Interviewer: The target is toxin Y4kP from Paracoccaceae, possibly just one domain of it: MTGTLPVVFSDRSRDRLRAIQGHIAFHNIRAAERVMACILAAAEMLGDHPELGMLWQNGPTRALSVPGLPYRIHYRVVRNQRIEVITVAHNRQLPPKAL

The starting antibody Fv, numbered sequentially along each chain (H: heavy, L: light), is: VH: DVQLQESGPSLVKPSQTLSLTCSVTGDSISSNAWSWIRKFPGNRLEYMGYVSSSGGTSYNPSLKSRISITRDTSKNQYYLDLNSVTTEDTATYYCANYKLTYWGQGTLVTVSA VL: DIVLTQSPATLSVTPGNSVSLSCRASQSLFPNLHWYQQKSHESPRLLIKAARLLASGIPSRFSGSGSGTDFTLSINSVETEDFGMYFCQQNFIGPTTFGGGTKLEIK

Modelled complex:
């Protein structure tokens, strides 16, 4: 059975997750919890399927759309060693820089 | 179907190196990340570190000057070396996959003069 | 490092009664908190993943809840095979850490 790569969240990505959670929780704490769970579950799948996300702007980073939500996970695959989650972006916002 | 088993000495003297082997069956160690965890008397668990599928390592900062995790892909084994042990290193040592879903049975290592 | 504080340290219960075990994190983990059981002379076994997802083969009397910093493991109608140690664990922020454990024992 193919093994799992560790999934590591950068400081930038954790800050983005806090911002997303705070924005949604202002209106609905339970919805915020569900959205966070969906995003984090999608990120975890990348450990098992490192190439699940599409190449972002011809690489080298990738983006995975979170099913049913307007969010993308931007990440890189570090040489069969780990997945690094760089940030989480909203589909209606400007593309993230410094990927 | 993945199975892990620890082996090594059950008694180590202070200042020596504690060396353990984990034998893995049902998966190739080169396609996964593998961990060492220990449980102290009093039931406290400590994550020690892992070796990745590429051979890179990540260690608990509390151990980083003393710990080494290595592997031998031809034997499908990975290893723990913990240098300069004291009686405070007495614990049950477990090997496990990175996700901590498959664990070895554990081996008690006592550090005593 | 993230500190996981479990309470109570020991919980005595008569089989058939229900219990709840608490784990508090020093920083928000969102739902990324996991629960393990370790019975005497056995290795740890994953019970609950990501606060509330029941692991394969785990009886439905186990459930988890919480998000952020406060998490609860619940056992509905405790059975005799449930006695042992319970640990929470996180690997979301910094090095992996475990809680100090709750011992579930027969009353």
């Amino acid at each position: 059975m193919t093994g799992t790569l560790p999934v590591v969240f950068s400081d930038r990505s954790r800050d983005r997750l806090r911002a997303i959670q705070g924005h949604i929780a202002f209106h609905n704490i339970r919805a915020a919890e569900r959205v966070m769970a969906c995003i984090l579950a999608a990120a975890e799948m990348l450990g098992d399927h490192p190439e699940l996300g599409m190449l972002w702007q011809n690489g080298p980073t990738r983006a995975l759309s979170v099913p049913g939500l307007p969010y993308r996970i931007h990440y890189r695959v570090v040489r069969n060693q780990r997945i690094e989650v760089i940030t989480v972006a909203h589909n209606r916002q400007l593309p993230p820089k410094a990927l | 179907d993945v199975q892990l088993q620890e082996s090594g000495p059950s008694l180590v003297k202070p200042s020596q190196t504690l060396s353990l082997t984990c034998s893995v069956t049902g998966d190739s160690i080169s396609s996964n990340a593998w961990s060492w965890i220990r449980k102290f008397p009093g039931n406290r668990l400590e994550y020690m570190g892992y070796v990745s599928s590429s051979g890179g390592t990540s260690y608990n900062p509390s151990l980083k000057s003393r710990i080494s995790i290595t592997r031998d892909t031809s034997k499908n084994q990975y290893y723990l070396d913990l240098n300069s042990v004291t009686t405070e290193d007495t614990a049950t040592y477990y090997c496990a996959n990175y996700k901590l879903t498959y664990w070895g049975q554990g081996t008690l290592v006592t550090v005593s003069a | 490092d993230i500190v996981l504080t479990q309470s109570p340290a020991t919980l005595s219960v008569t089989p058939g009664n229900s219990v709840s075990l608490s784990c508090r994190a020093s920083q928000s983990l969102f739902p990324n908190l996991h629960w393990y059981q370790q019975k005497s002379h056995e290795s740890p076994r994953l019970l609950i993943k990501a606060a509330r997802l029941l692991a394969s083969g785990i009886p439905s009397r186990f459930s988890g809840s919480g998000s952020g910093t406060d998490f609860t493991l619940s056992i509905n109608s405790v059975e005799t095979e449930d006695f042992g140690m319970y640990f929470c664990q996180q690997n979301f922020i910094g090095p992996t850490t475990f809680g100090g454990g709750t011992k579930l024992e027969i009353k």

Designer: All structures and outcomes here are computed predictions about the interface, not measurements.

Interviewer: The first trial is H:Asp27Met, in CDR-H1, where the aspartate has no steady target contact. What happens?

Designer: Predicted affinity is essentially unchanged, so the baseline stays. Methionine finds no steady partner either, and L:Phe92 loses contact with target Leu40 at no evident cost.

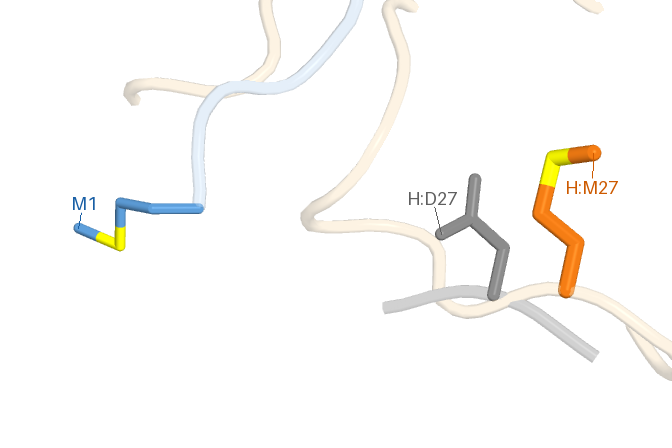
H:Asp27Met near target Met1, with the old side chain gray, the new one orange and target residues blue. The close-ups each come from a single predicted structure, whose polar contacts are dashed; the text goes by what most predictions agree on, which may be fewer bonds.

Interviewer: And H:Asp27Glu, keeping the charge?

Designer: Again the prediction is level. Glutamate makes no lasting contact, and the same L:Phe92 contact drops away. This position probably lies outside the working interface.

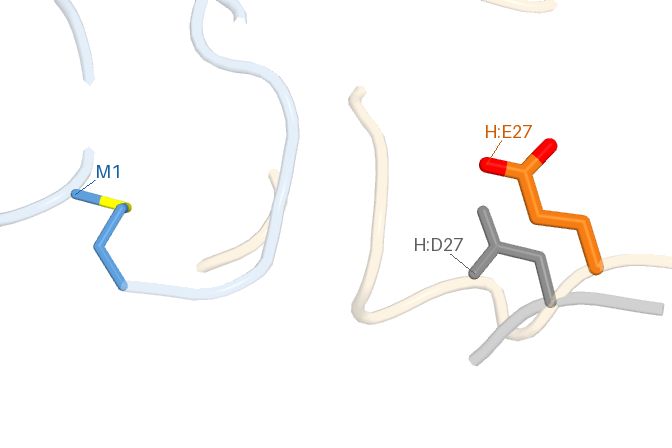
H:Asp27Glu near target Met1.

Interviewer: H:Ser31 grazes target Gly3 and Thr4. What about H:Ser31Thr?

Designer: The predicted effect is neutral. Threonine only brushes the same residues, so its extra methyl apparently adds little.

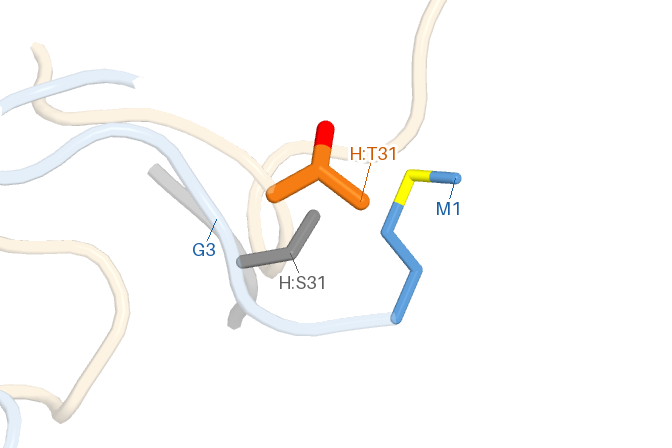
H:Ser31Thr with target Met1 and Gly3.

Interviewer: In CDR-H3, H:Tyr98 rests against target Pro6. How does H:Tyr98Arg fare?

Designer: It is predicted to bind far worse, and no reliable pose emerges. Aromatic rings stack well on proline, and a flexible, charged chain is probably a poor replacement.

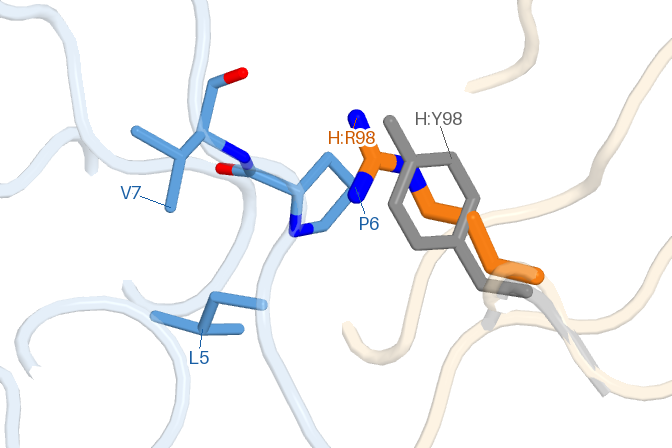
H:Tyr98Arg laid onto the earlier pose, with target Leu5, Pro6 and Val7.

Interviewer: Next is L:Asn32Leu in CDR-L1, where asparagine hardly reaches target Leu40.

Designer: That comes out ahead in the prediction and becomes the baseline. Leucine packs against Leu40, while L:Phe92 gives up that contact. A nonpolar side chain likely suits this hydrophobic helix surface better than an amide.

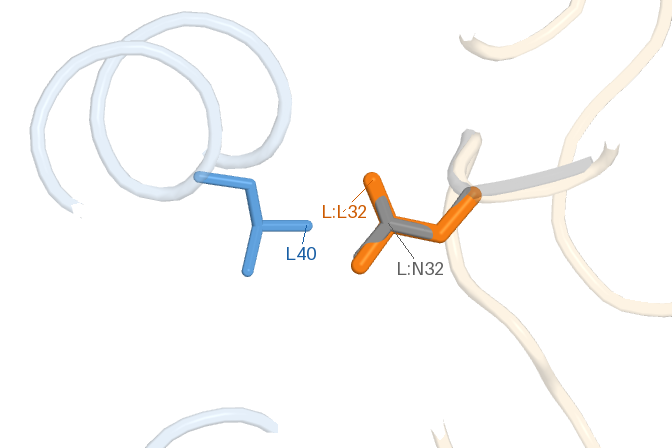
L:Asn32Leu with target Leu40.

Interviewer: H:Gly56, in CDR-H2, lightly touches target Gln81. What does H:Gly56Gln do?

Designer: Predicted affinity is lower. Glutamine packs against Gln81 and H:Asn32 gains a hydrogen bond to target Thr4, but L:Phe30 loses target Leu40. The added bulk may shift the binder away from that hydrophobic contact.

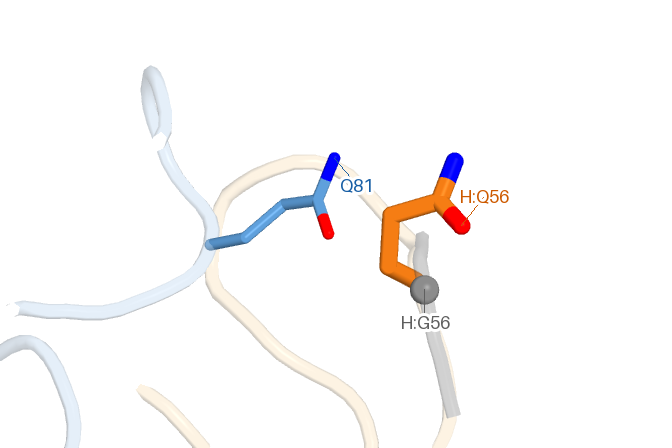
H:Gly56Gln with target Gln81.

Interviewer: H:Tyr50 in the same loop lies against target Pro6. And with H:Tyr50Val?

Designer: A predicted gain, which is carried forward. Valine still packs on Pro6, while H:Ser52 now hydrogen-bonds to the backbone of target Asn80, and H:Ser53 to that of Thr4. The smaller residue may let this version of the loop settle closer.

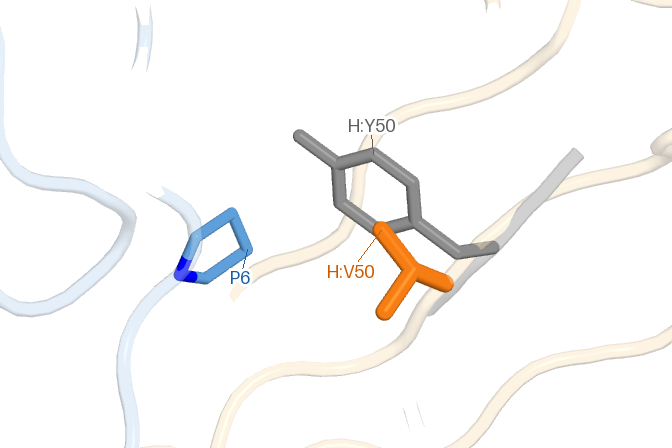
H:Tyr50Val with target Pro6.

Interviewer: Besides that bond to Asn80, H:Ser52 packs against target Gln81. What about H:Ser52Thr?

Designer: It falls behind in the prediction. Threonine keeps both contacts and reaches target Pro6, but H:Val50 loses Pro6, and H:Ser53 loses its packing and backbone-to-backbone bond with Thr4. The methyl seems to displace its neighbours.

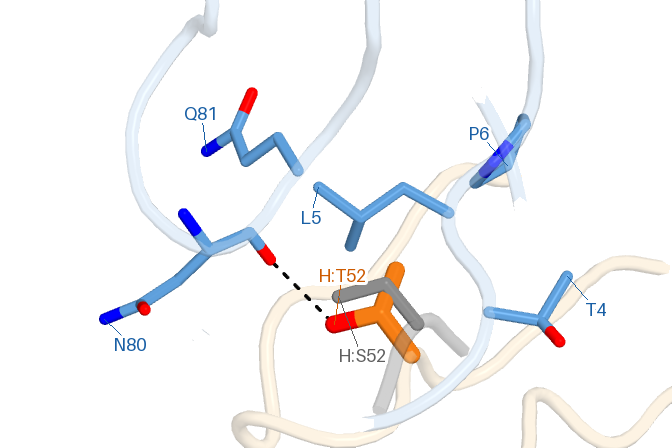
H:Ser52Thr with target Thr4, Leu5, Pro6, Asn80 and Gln81.

Interviewer: Then H:Ala33Val in CDR-H1, where alanine currently sits against target Thr4?

Designer: The predicted loss is large, and the complex cannot be placed with confidence. There is probably no room for a branched side chain.

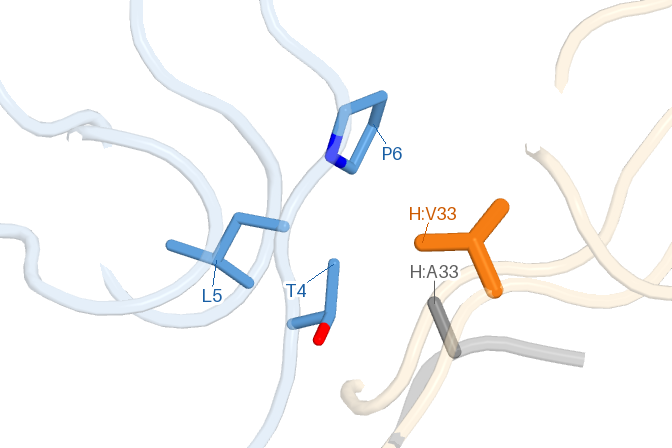
H:Ala33Val with target Thr4, Leu5 and Pro6.

Interviewer: In this baseline, H:Tyr98 packs on target Pro6 and hydrogen-bonds to the Val7 backbone. How is H:Tyr98Ile?

Designer: Predicted affinity is much lower, with no dependable pose. Being hydrophobic is apparently not enough here.

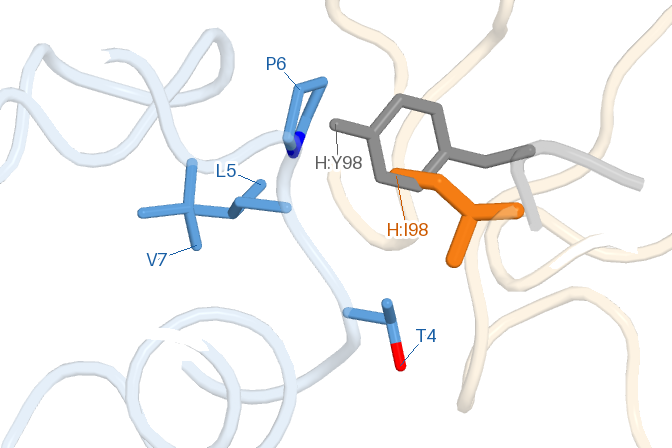
H:Tyr98Ile with target Thr4 through Val7.

Interviewer: L:Phe30, in CDR-L1, contacts target Leu17, Arg18, Gln21, Met36 and Leu40. What happens with L:Phe30Trp?

Designer: It comes out far behind, and the prediction settles on no convincing arrangement. Phenylalanine nestles between helices, in a space that may be too tight for tryptophan.

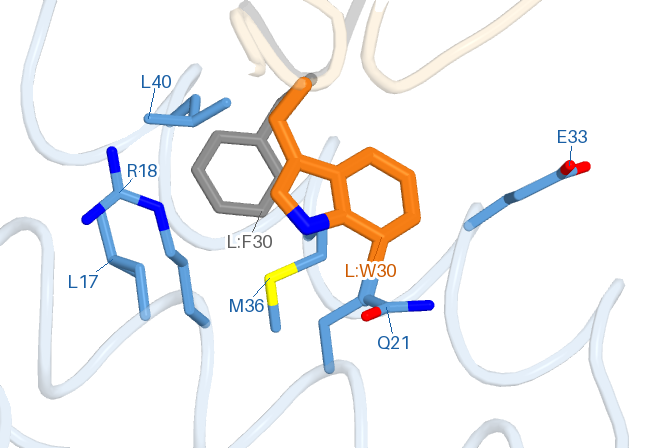
L:Phe30Trp with target Leu17, Arg18, Gln21, Glu33, Met36 and Leu40.

Interviewer: H:Tyr98Phe keeps the ring that meets Pro6 and removes only the hydroxyl. The result?

Designer: It too is predicted to bind far worse, without a trustworthy pose. That suggests the hydroxyl matters as well as the ring. The Val7 bond may contribute, but the starting design lacks it, so it is unlikely to be the whole explanation.

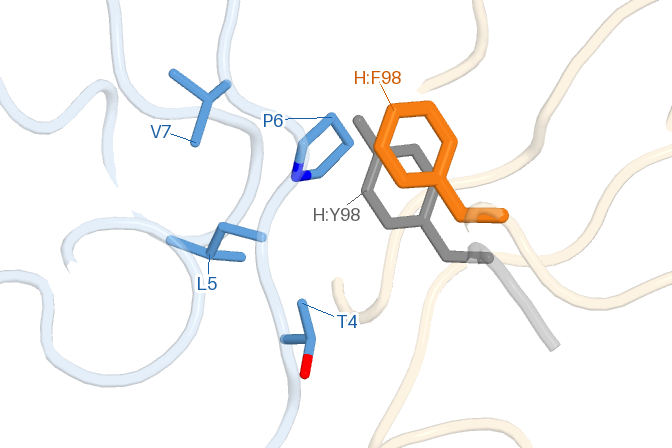
H:Tyr98Phe with target Thr4 through Val7.

Interviewer: Next door, H:Lys99 forms a salt bridge with target Asp48. What about H:Lys99Arg?

Designer: The predicted effect is positive, giving a new baseline. Arginine bridges to both Asp48 and Glu44, also packing against Glu44 and hydrogen-bonding to its backbone. L:Pro31 picks up target Ala37. The broad guanidinium group likely spans these acidic residues better than lysine's amine.

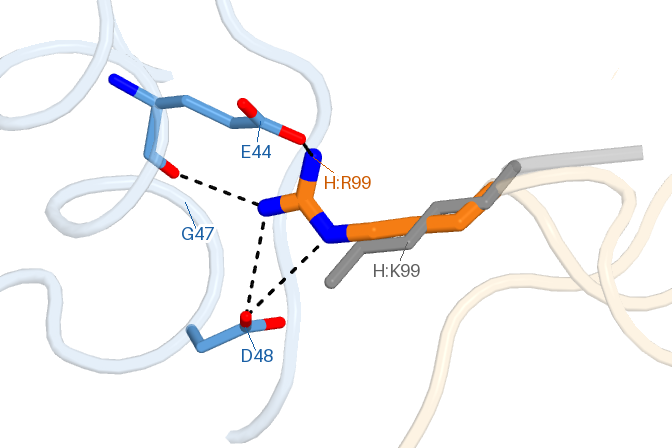
H:Lys99Arg with target Glu44, Gly47 and Asp48.

Interviewer: Now H:Val50Tyr/H:Ser53Pro/H:Ser54Gly together. The valine touches target Pro6, H:Ser53 packs and hydrogen-bonds along Gly3 and Thr4, and H:Ser54 leans on Asn80.

Designer: The combination is predicted to bind better and is kept. Tyrosine packs on Pro6, proline meets target Leu5 and Asn80, and glycine bonds backbone-to-backbone with Asn80. H:Asn32 gains a hydrogen bond to the Thr4 backbone, and H:Ser52 one to Gln81. H:Ala33 moves from Thr4 to Pro6, and H:Tyr98 loses its Val7 bond. Proline and glycine may favor a better-fitting turn, but this trial cannot divide the credit.

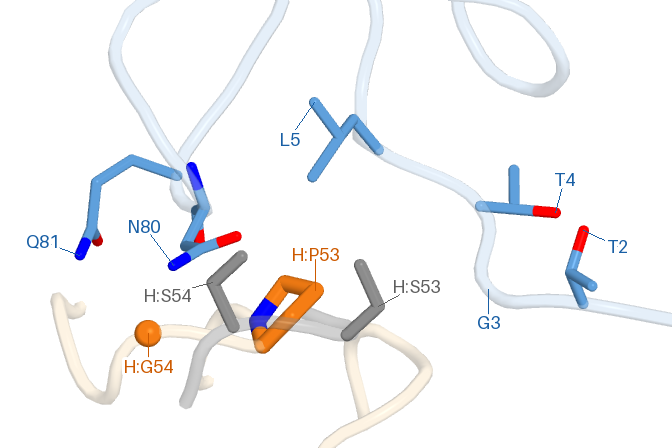
H:Ser53Pro and H:Ser54Gly with target Thr2 through Leu5, Asn80 and Gln81.

Interviewer: What if H:Pro53Ser alone reverts the proline that contacts Leu5 and Asn80?

Designer: That is a predicted loss. Serine hydrogen-bonds to the Asn80 backbone, but the proline's packing goes, as does the bond from H:Asn32 to Thr4. So proline contributes in this loop, probably through its nonpolar ring and rigidity.

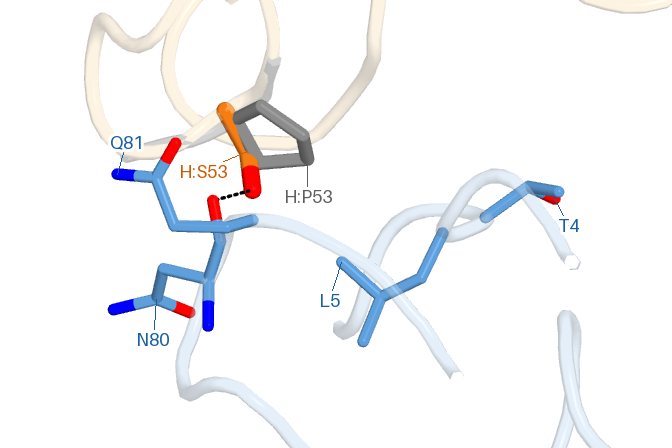
H:Pro53Ser with target Thr4, Leu5, Asn80 and Gln81.

Interviewer: In CDR-L3, L:Ile93 lies against target Arg14. How does L:Ile93Gln compare?

Designer: Predicted affinity holds steady, and isoleucine stays. Glutamine keeps the packing and adds a hydrogen bond to Arg14, which may merely replace bonds to water.

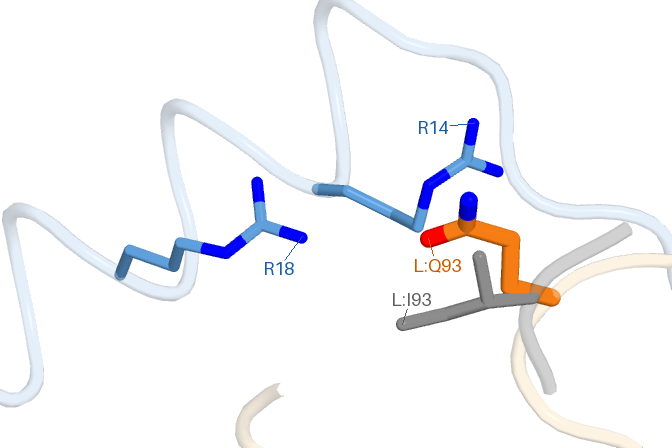
L:Ile93Gln with target Arg14 and Arg18.

Interviewer: And H:Gly54Leu, where glycine has the backbone bond to target Asn80?

Designer: It is predicted to bind worse. Leucine trades that bond for packing on Asn80. Although H:Asn32 gains a bond to the target Gly3 backbone, H:Ser31 loses its bond to Thr4, and H:Ser52 and H:Gly56 lose theirs to Gln81. The turn probably needs a shape that glycine adopts more easily.

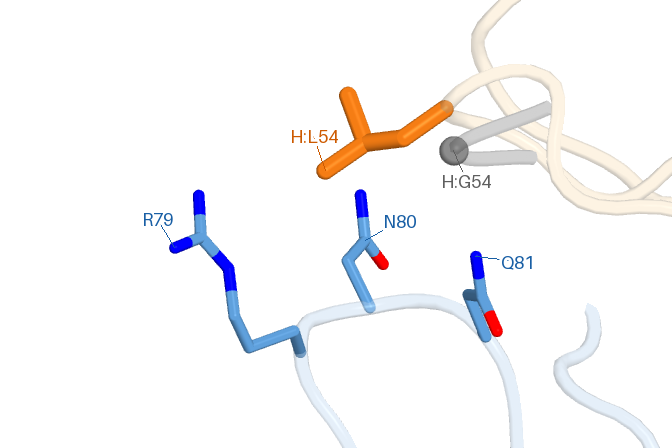
H:Gly54Leu with target Arg79, Asn80 and Gln81.

Interviewer: What about H:Tyr50Glu, replacing the restored ring against target Pro6?

Designer: The predicted effect is negative. Glutamate scarcely reaches Pro6, and H:Ser31 loses its backbone bond with Thr4. Tyrosine and valine both offer proline a nonpolar surface, which a carboxylate presumably cannot.

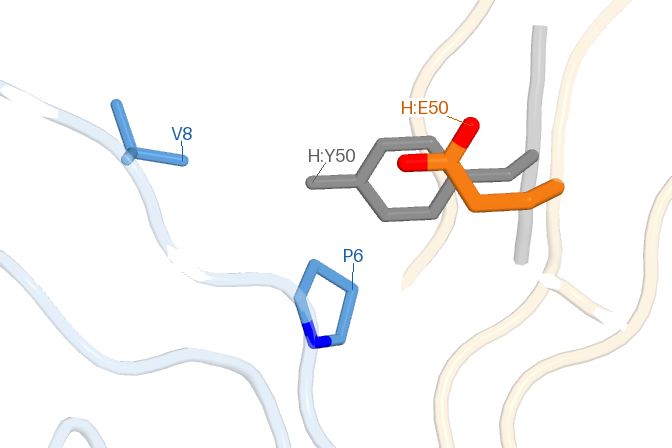
H:Tyr50Glu with target Pro6 and Val8.

Interviewer: Which design is best overall?

Designer: The one carrying H:Ser53Pro/H:Ser54Gly/H:Lys99Arg/L:Asn32Leu, with H:Tyr50 back as it began. It is predicted to bind far better than the start, with a confidently modelled interface: VH: DVQLQESGPSLVKPSQTLSLTCSVTGDSISSNAWSWIRKFPGNRLEYMGYVSPGGGTSYNPSLKSRISITRDTSKNQYYLDLNSVTTEDTATYYCANYRLTYWGQGTLVTVSA VL: DIVLTQSPATLSVTPGNSVSLSCRASQSLFPLLHWYQQKSHESPRLLIKAARLLASGIPSRFSGSGSGTDFTLSINSVETEDFGMYFCQQNFIGPTTFGGGTKLEIK

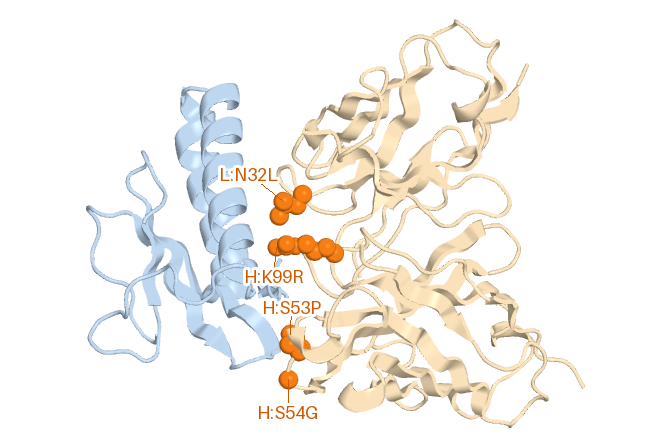
The final complex, with the target pale blue, the binder pale orange and side chains that differ from the start as orange spheres.

Interviewer: So what does this target want from a binder?

Designer: On the target's helices, the predictions favor hydrophobic packing: L:Phe30 against Leu17, Met36 and Leu40, with L:Pro31 and L:Leu32 also covering Leu40, and L:Phe92 against Phe9, Arg14 and Leu17. Target Glu44 and Asp48 suit positive partners, namely H:Arg99 for both and L:Lys49 for Glu44.

Around target Pro6, they favor H:Tyr98, the small H:Ala33 and a nonpolar surface at H:50. Target Asn80 and Gln81 suit a compact loop of H:Ser52, H:Pro53, H:Gly54 and H:Gly56, while H:Ser31 and H:Asn32 hydrogen-bond to the Thr4 backbone.

The predictions argue against replacing H:Tyr98, even with phenylalanine, putting a negative charge at H:50, or adding bulk at L:30, H:33, H:52, H:54 or H:56. The substitutions tried at H:27, H:31 and L:93 make little difference. A new contact is worth little if it costs the surrounding packing and backbone hydrogen bonds.